Student: The target is small ribosomal subunit protein bS20 from Thermomicrobium roseum.

Target sequence: MPNTKSAARALRRSERRRLRNRMWRSMARTFIKKARKLMEAGDLEAAARVIGDAISTLDRAAAKGAIHKNNAARRKSRLMKRFNALVKARLQQGQEQST

Starting minibinder: ESEEDLSPEQLLERKSLIEFIEQAMKLMREFEEHLEKIGGEDADEQIRNFLKGKLEYFKTGGHELLPEARKDLIALLEDILADQ

Backbone model:
Amino acid sequence: MPNTKSAARALRRSERRRLRNRMWRSMARTFIKKARKLMEAGDLEAAARVIGDAISTLDRAAAKGAIHKNNAARRKSRLMKRFNALVKARLQQGQEQST
Amino acid sequence: ESEEDLSPEQLLERKSLIEFIEQAMKLMREFEEHLEKIGGEDADEQIRNFLKGKLEYFKTGGHELLPEARKDLIALLEDILADQ
């Protein structure tokens, strides 16, 4: 068995990592949820802002090991795919209004 | 498409969202700075007390914040502190 000081130190480091990772995951989840709500409400300008923050949070969380990089990439891809589709639809409606 | 098309309620929601994001990023920055200072046998308790202190501040104070932003910060901290 490892000595008591070494085992206690390792346990404390593990718990700090767990709480830090949970904070990153909760922030990412919250930002993604807010971005989805804004897209559903049609507020694409605000959604673009929140998607940017969600992507930054996902990238930082992956860099810190809080989430797997493949998980982060998948979530970013889903957000951007939905956002781009809504922007494209908005631009088609705008073309009908201009010239 | 422009902010001129938004209702006053929608504009307030946008301001609340922006304030929430700024405060959440500030909270993360302060949390990571706090982690750099923590040591010893009660580190986990210190971490939880830091987060609980922030939660209590938003629940009983934080009146300079927009109500929806404060509510969202409370929910975020409650999610972080929940042991799932």

Tutor: All structures and binding effects here are computed predictions, not measurements.

Student: What does M28Y+A82V do to the binder?

Tutor: M28, in helix 1, rests against the target's M23, W24 and M27, while loop residue A82 grazes its R22. This design is predicted to bind far worse. Both new residues keep those neighbours, but the pose shifts. The tyrosine ring may be too bulky, though the edits are not separated.

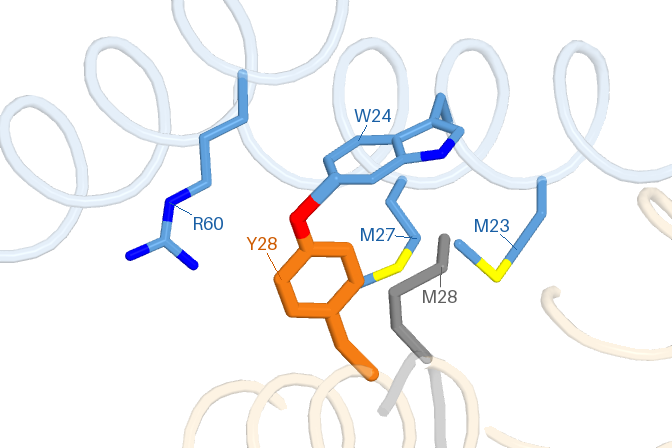
M28Y beside target M23, W24, M27 and R60, with the old side chain gray, the new one orange and target residues blue. Dashes in these pictures mark polar contacts in a single prediction; the discussion ignores those that don't recur across predictions.

Student: And I38L, at a loop residue that brushes the target's R16?

Tutor: Predicted binding is about the same. Leucine makes no lasting target contact, suggesting a peripheral position.

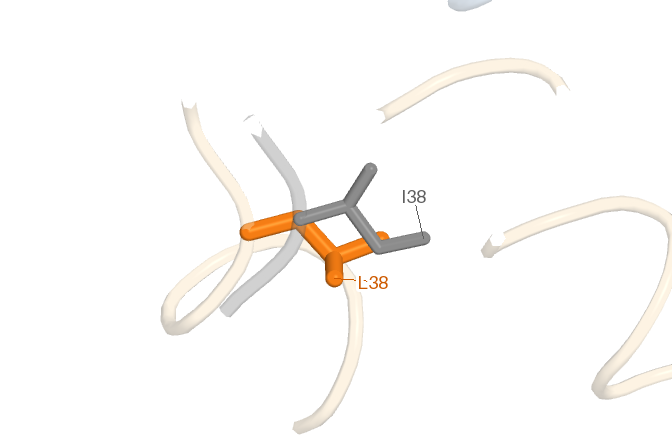
I38L, with no target residue near enough to draw.

Student: What about M25I+I47A?

Tutor: M25 in helix 1 lies against target F31, and I47 in helix 2 against target R16 and L19. The pair is expected to give a far stronger binder and becomes the running best. I25 still meets F31, and A47 keeps only R16. The binder's F31 now reaches target L19, and its D44 gains a salt bridge and a backbone hydrogen bond with R16. A smaller residue 47 may let helix 2 settle closer, but either edit could be responsible.

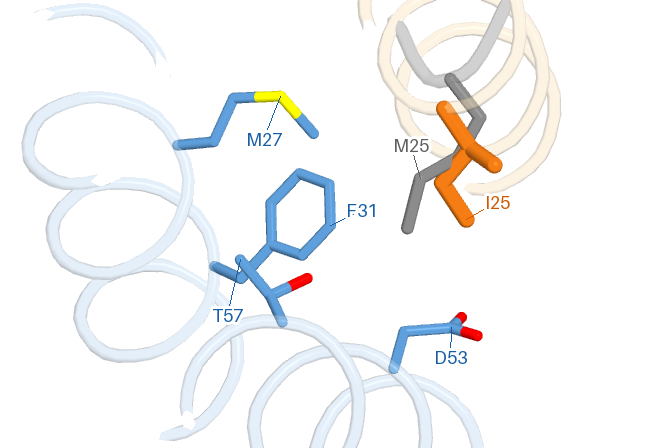
M25I with target M27, F31, D53 and T57.

Student: A47 touches target R16, and I80 in helix 3 touches target M23. How does A47E+I80H fare?

Tutor: It is predicted to bind worse. E47 meets target L19 and pairs with R22, while H80 contacts R22, M23 and S26, with hydrogen bonds to R22's backbone and S26. Yet binder F20 loses target K34, and binder I21 loses target F31. The polar gains may come at the expense of helix 1's fit.

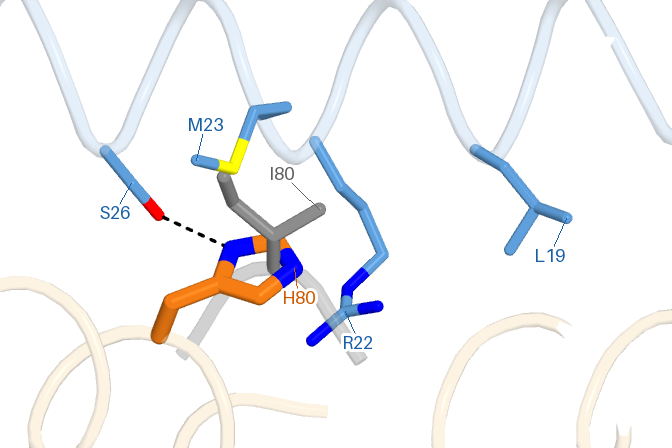
I80H among target L19, R22, M23 and S26.

Student: What happens with R48K+D79L?

Tutor: R48 in helix 2 pairs with target E15, near the like-charged R18. D79 in helix 3 forms salt bridges with target R22 and R29 and a hydrogen bond with S26. Expected binding hardly changes. K48 only skims target L19, and L79 keeps just a backbone hydrogen bond to R22, so those charge pairs seem dispensable.

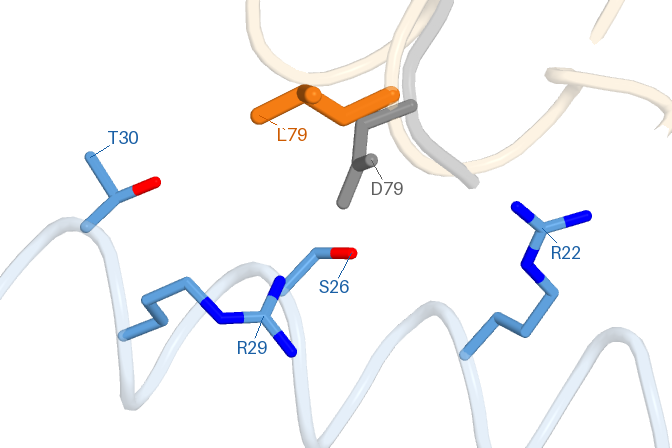
D79L facing target R22, S26, R29 and T30.

Student: And D44G+D79N?

Tutor: D44 in helix 2 lies along target R12 to R16, bonding to the backbone and pairing with R16; D79 holds target R22, S26 and R29. The design is predicted to bind about as well. G44 makes only glancing contact, and N79 keeps the hydrogen bonds without the salt bridges. Binder E41 picks up target R12, which may compensate.

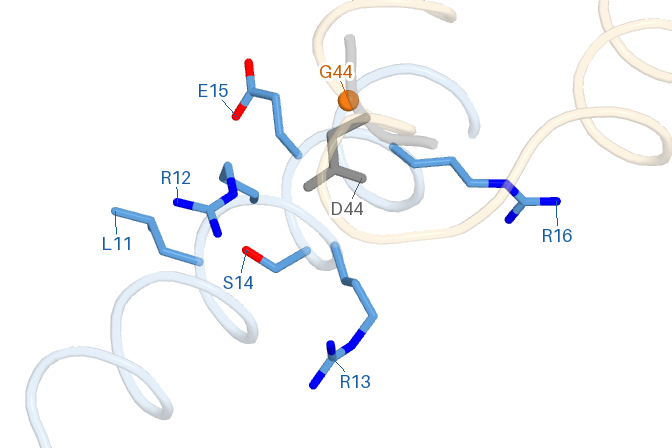
D44G alongside target L11 through R16.

Student: E1 has no stable target contact. What does E1P do?

Tutor: It leaves predicted binding much as it was. Proline merely brushes target E45 and R90, so this terminus probably contributes little.

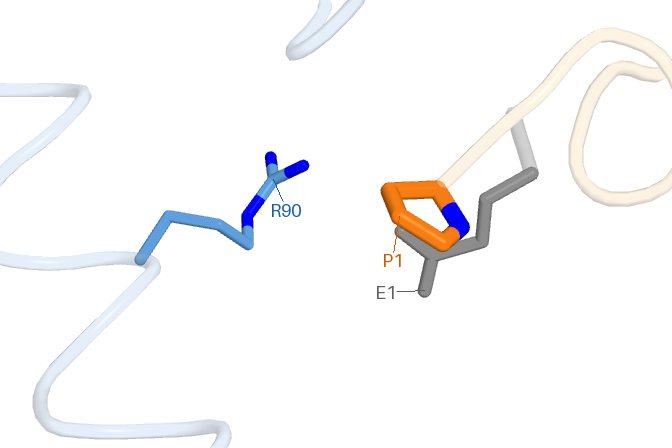
E1P near target R90, with the old binder laid onto the new pose.

Student: How about L17I, where helix 1 meets target K34, L38 and V50?

Tutor: This is expected to be a stronger binder, and it becomes the running best. I17 keeps K34 and L38 but not V50. Nearby, binder L6, Q10 and E13 gain contacts with target D43, A41 and K37, respectively. Isoleucine branches closer to the backbone, which may seat this end of the helix more snugly.

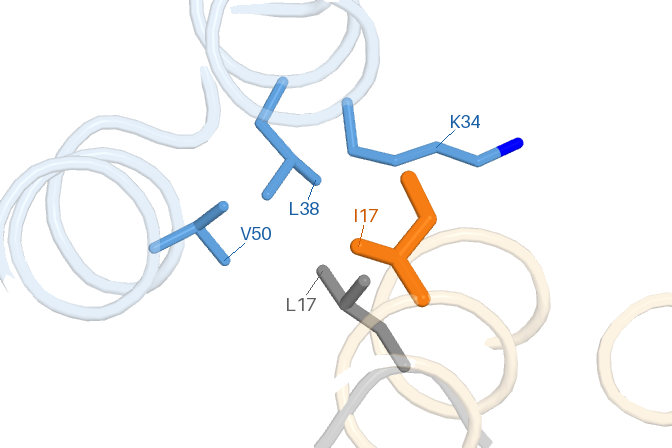
L17I against target K34, L38 and V50.

Student: What comes of E32R+D44A?

Tutor: E32 in helix 1 touches target R20 and K64 and hydrogen-bonds to W24. D44 touches target R12 and E15 and bonds with R16. A far weaker binder is expected, with no reliable pose from which to read contacts. Removing two acids and adding an arginine plausibly suits this positively charged surface poorly, though neither edit can be blamed alone.

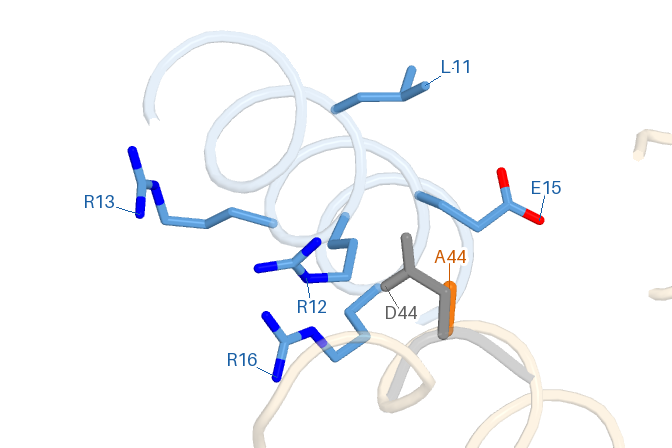
D44A laid onto the earlier design's pose, near target R12, E15 and R16.

Student: And L6M, in the loop touching target D43?

Tutor: No real change in binding is predicted. Methionine keeps that contact, so either side chain seems to serve.

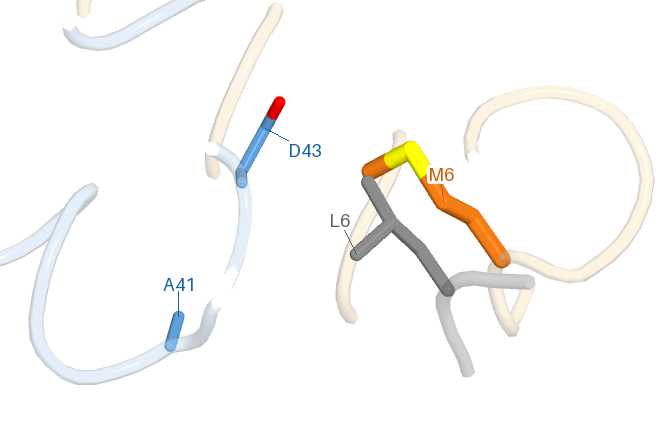
L6M beside target A41 and D43.

Student: I80 rests on target M23. What about I80V?

Tutor: Expected binding stays level. Valine touches target R22 and M23, and binder L51 also reaches M23, perhaps making up for the smaller side chain.

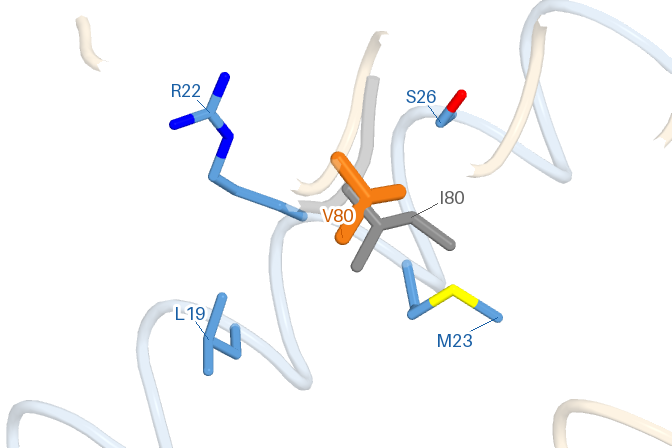
I80V with target L19, R22, M23 and S26.

Student: What does D79N do alone, with D79 now hydrogen-bonded to target S26 and, through a backbone contact, R22?

Tutor: The design is predicted to bind similarly. Asparagine retains the S26 bond only, suggesting that the charge is unnecessary.

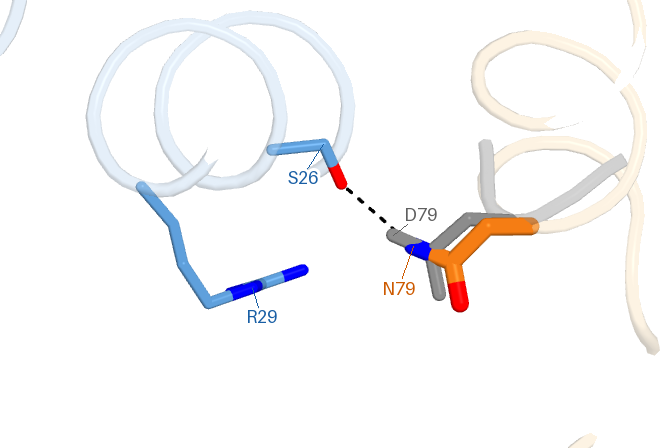
D79N near target S26 and R29.

Student: How does I17L+A24Q fare?

Tutor: In helix 1, I17 touches target K34 and L38, and A24 sits against target F31. The design is predicted to bind far worse, and its placement is too uncertain to describe. Since I17L simply restores the previous running best, A24Q accounts for the further drop. Glutamine probably lacks room where alanine fits.

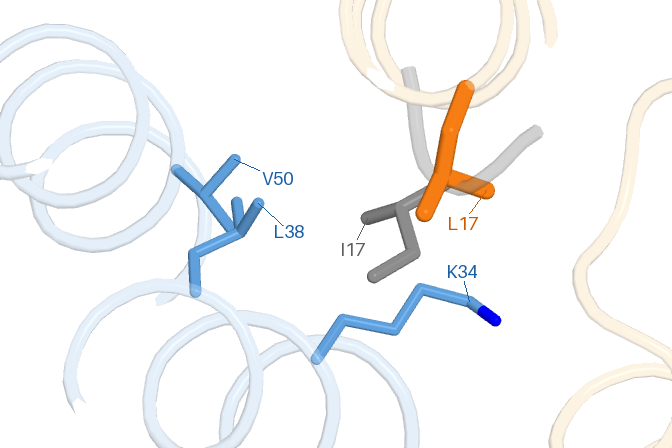
I17L with target K34, L38 and V50.

Student: And G39Y, at a loop glycine just within reach of target R16?

Tutor: Predicted binding is essentially unchanged. The ring finds no consistent partner on the target, so it apparently adds nothing.

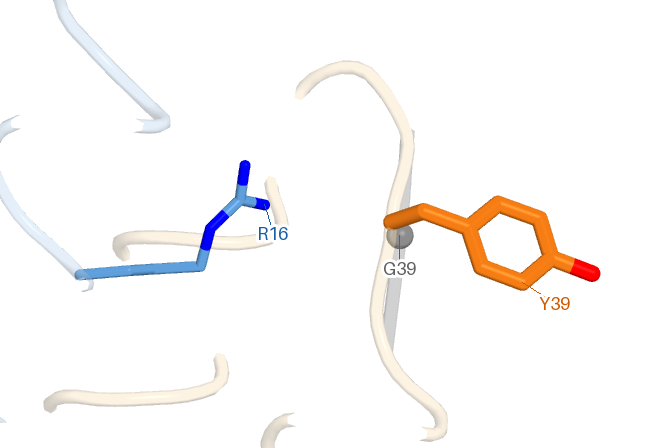
G39Y near target R16.

Student: What about M28N, at the methionine lying on target M23, W24 and M27?

Tutor: It is expected to be a comparable binder. Asparagine keeps the same neighbours. The site seems to accept a smaller polar residue, which fits the idea that tyrosine is too large.

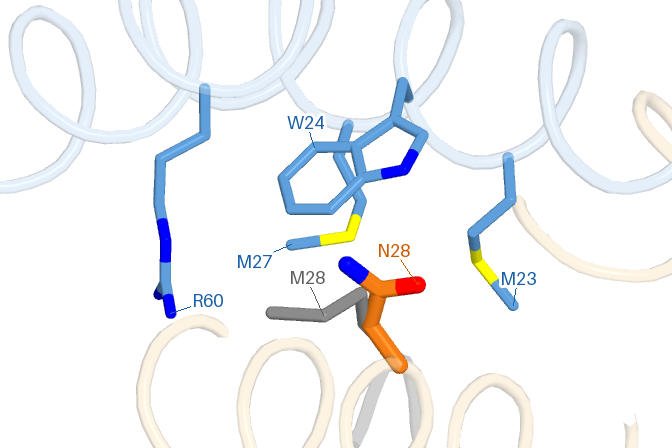
M28N beside target M23, W24, M27 and R60.

Student: What happens with I17V+D44A?

Tutor: I17 contacts target K34 and L38, and D44 contacts target R12, E15 and R16. This is expected to be a far weaker binder, and no dependable pose emerges. Both designs with D44A fare badly, but it never appears alone, and glycine is tolerated there in an earlier design. Losing the acid, trimming residue 17, or both may be the cause.

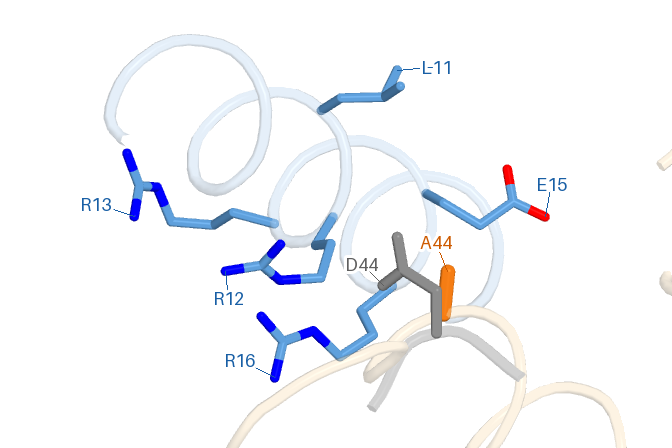
D44A superposed on the earlier design's pose, beside target L11, R12, R13, E15 and R16.

Student: And D79E+I80V, where D79 bonds to target R22 and S26, and I80 touches target M23?

Tutor: Binding is predicted to stay about the same. E79 keeps S26 and pairs with target R29, while V80 meets R22 and M23. A salt bridge here again seems to matter little, perhaps because water competes for the charges.

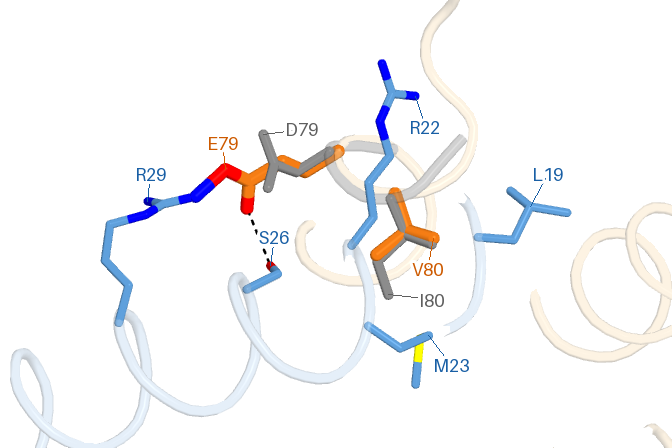
D79E+I80V with target L19, R22, M23, S26 and R29.

Student: F20 in helix 1 lies against target T30, F31 and K34. What does F20Y do?

Tutor: It is predicted to bind about equally well. Tyrosine keeps those contacts and adds a hydrogen bond to T30, so the shared aromatic ring probably does the work.

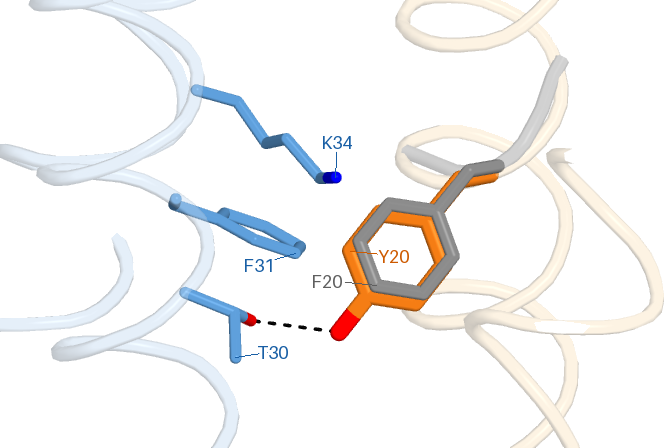
F20Y against target T30, F31 and K34.

Student: Which design is best overall?

Tutor: The one carrying L17I+M25I+I47A. It has a confidently modelled interface and is predicted to bind far better than the start.

Its sequence: ESEEDLSPEQLLERKSIIEFIEQAIKLMREFEEHLEKIGGEDADEQARNFLKGKLEYFKTGGHELLPEARKDLIALLEDILADQ

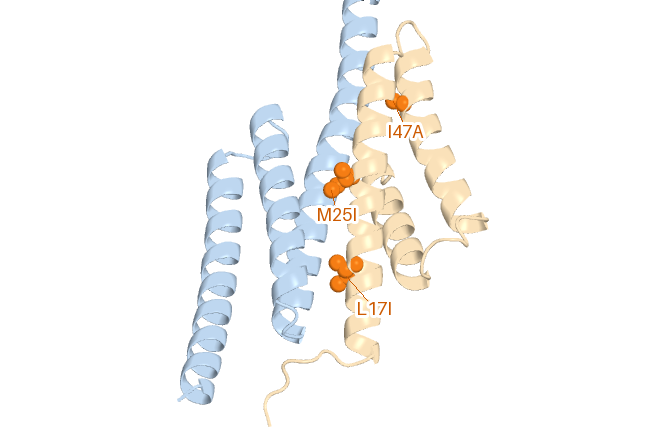
The whole final complex, with the target pale blue, the binder pale orange and side chains that differ from the start as orange spheres.

Student: What does this target want from a binder?

Tutor: The predictions favor a closely fitting hydrophobic face on helix 1: isoleucine at 17 against target K34 and L38, with an aromatic ring at 20 and a small alanine at 24 against target F31. They also favor isoleucine at 25 together with alanine at 47. The acids E32 and D44 face an arginine-rich stretch and are safest kept, although neither is shown to be essential alone.

They disfavor glutamine at 24 and, less certainly because the edits come in pairs, tyrosine at 28, alanine at 44 combined with E32R or I17V, and A47E+I80H. Binder positions 1, 6, 38, 39 and 79 tolerate the edits tried, and an extra hydrogen bond or salt bridge does not by itself promise better predicted binding.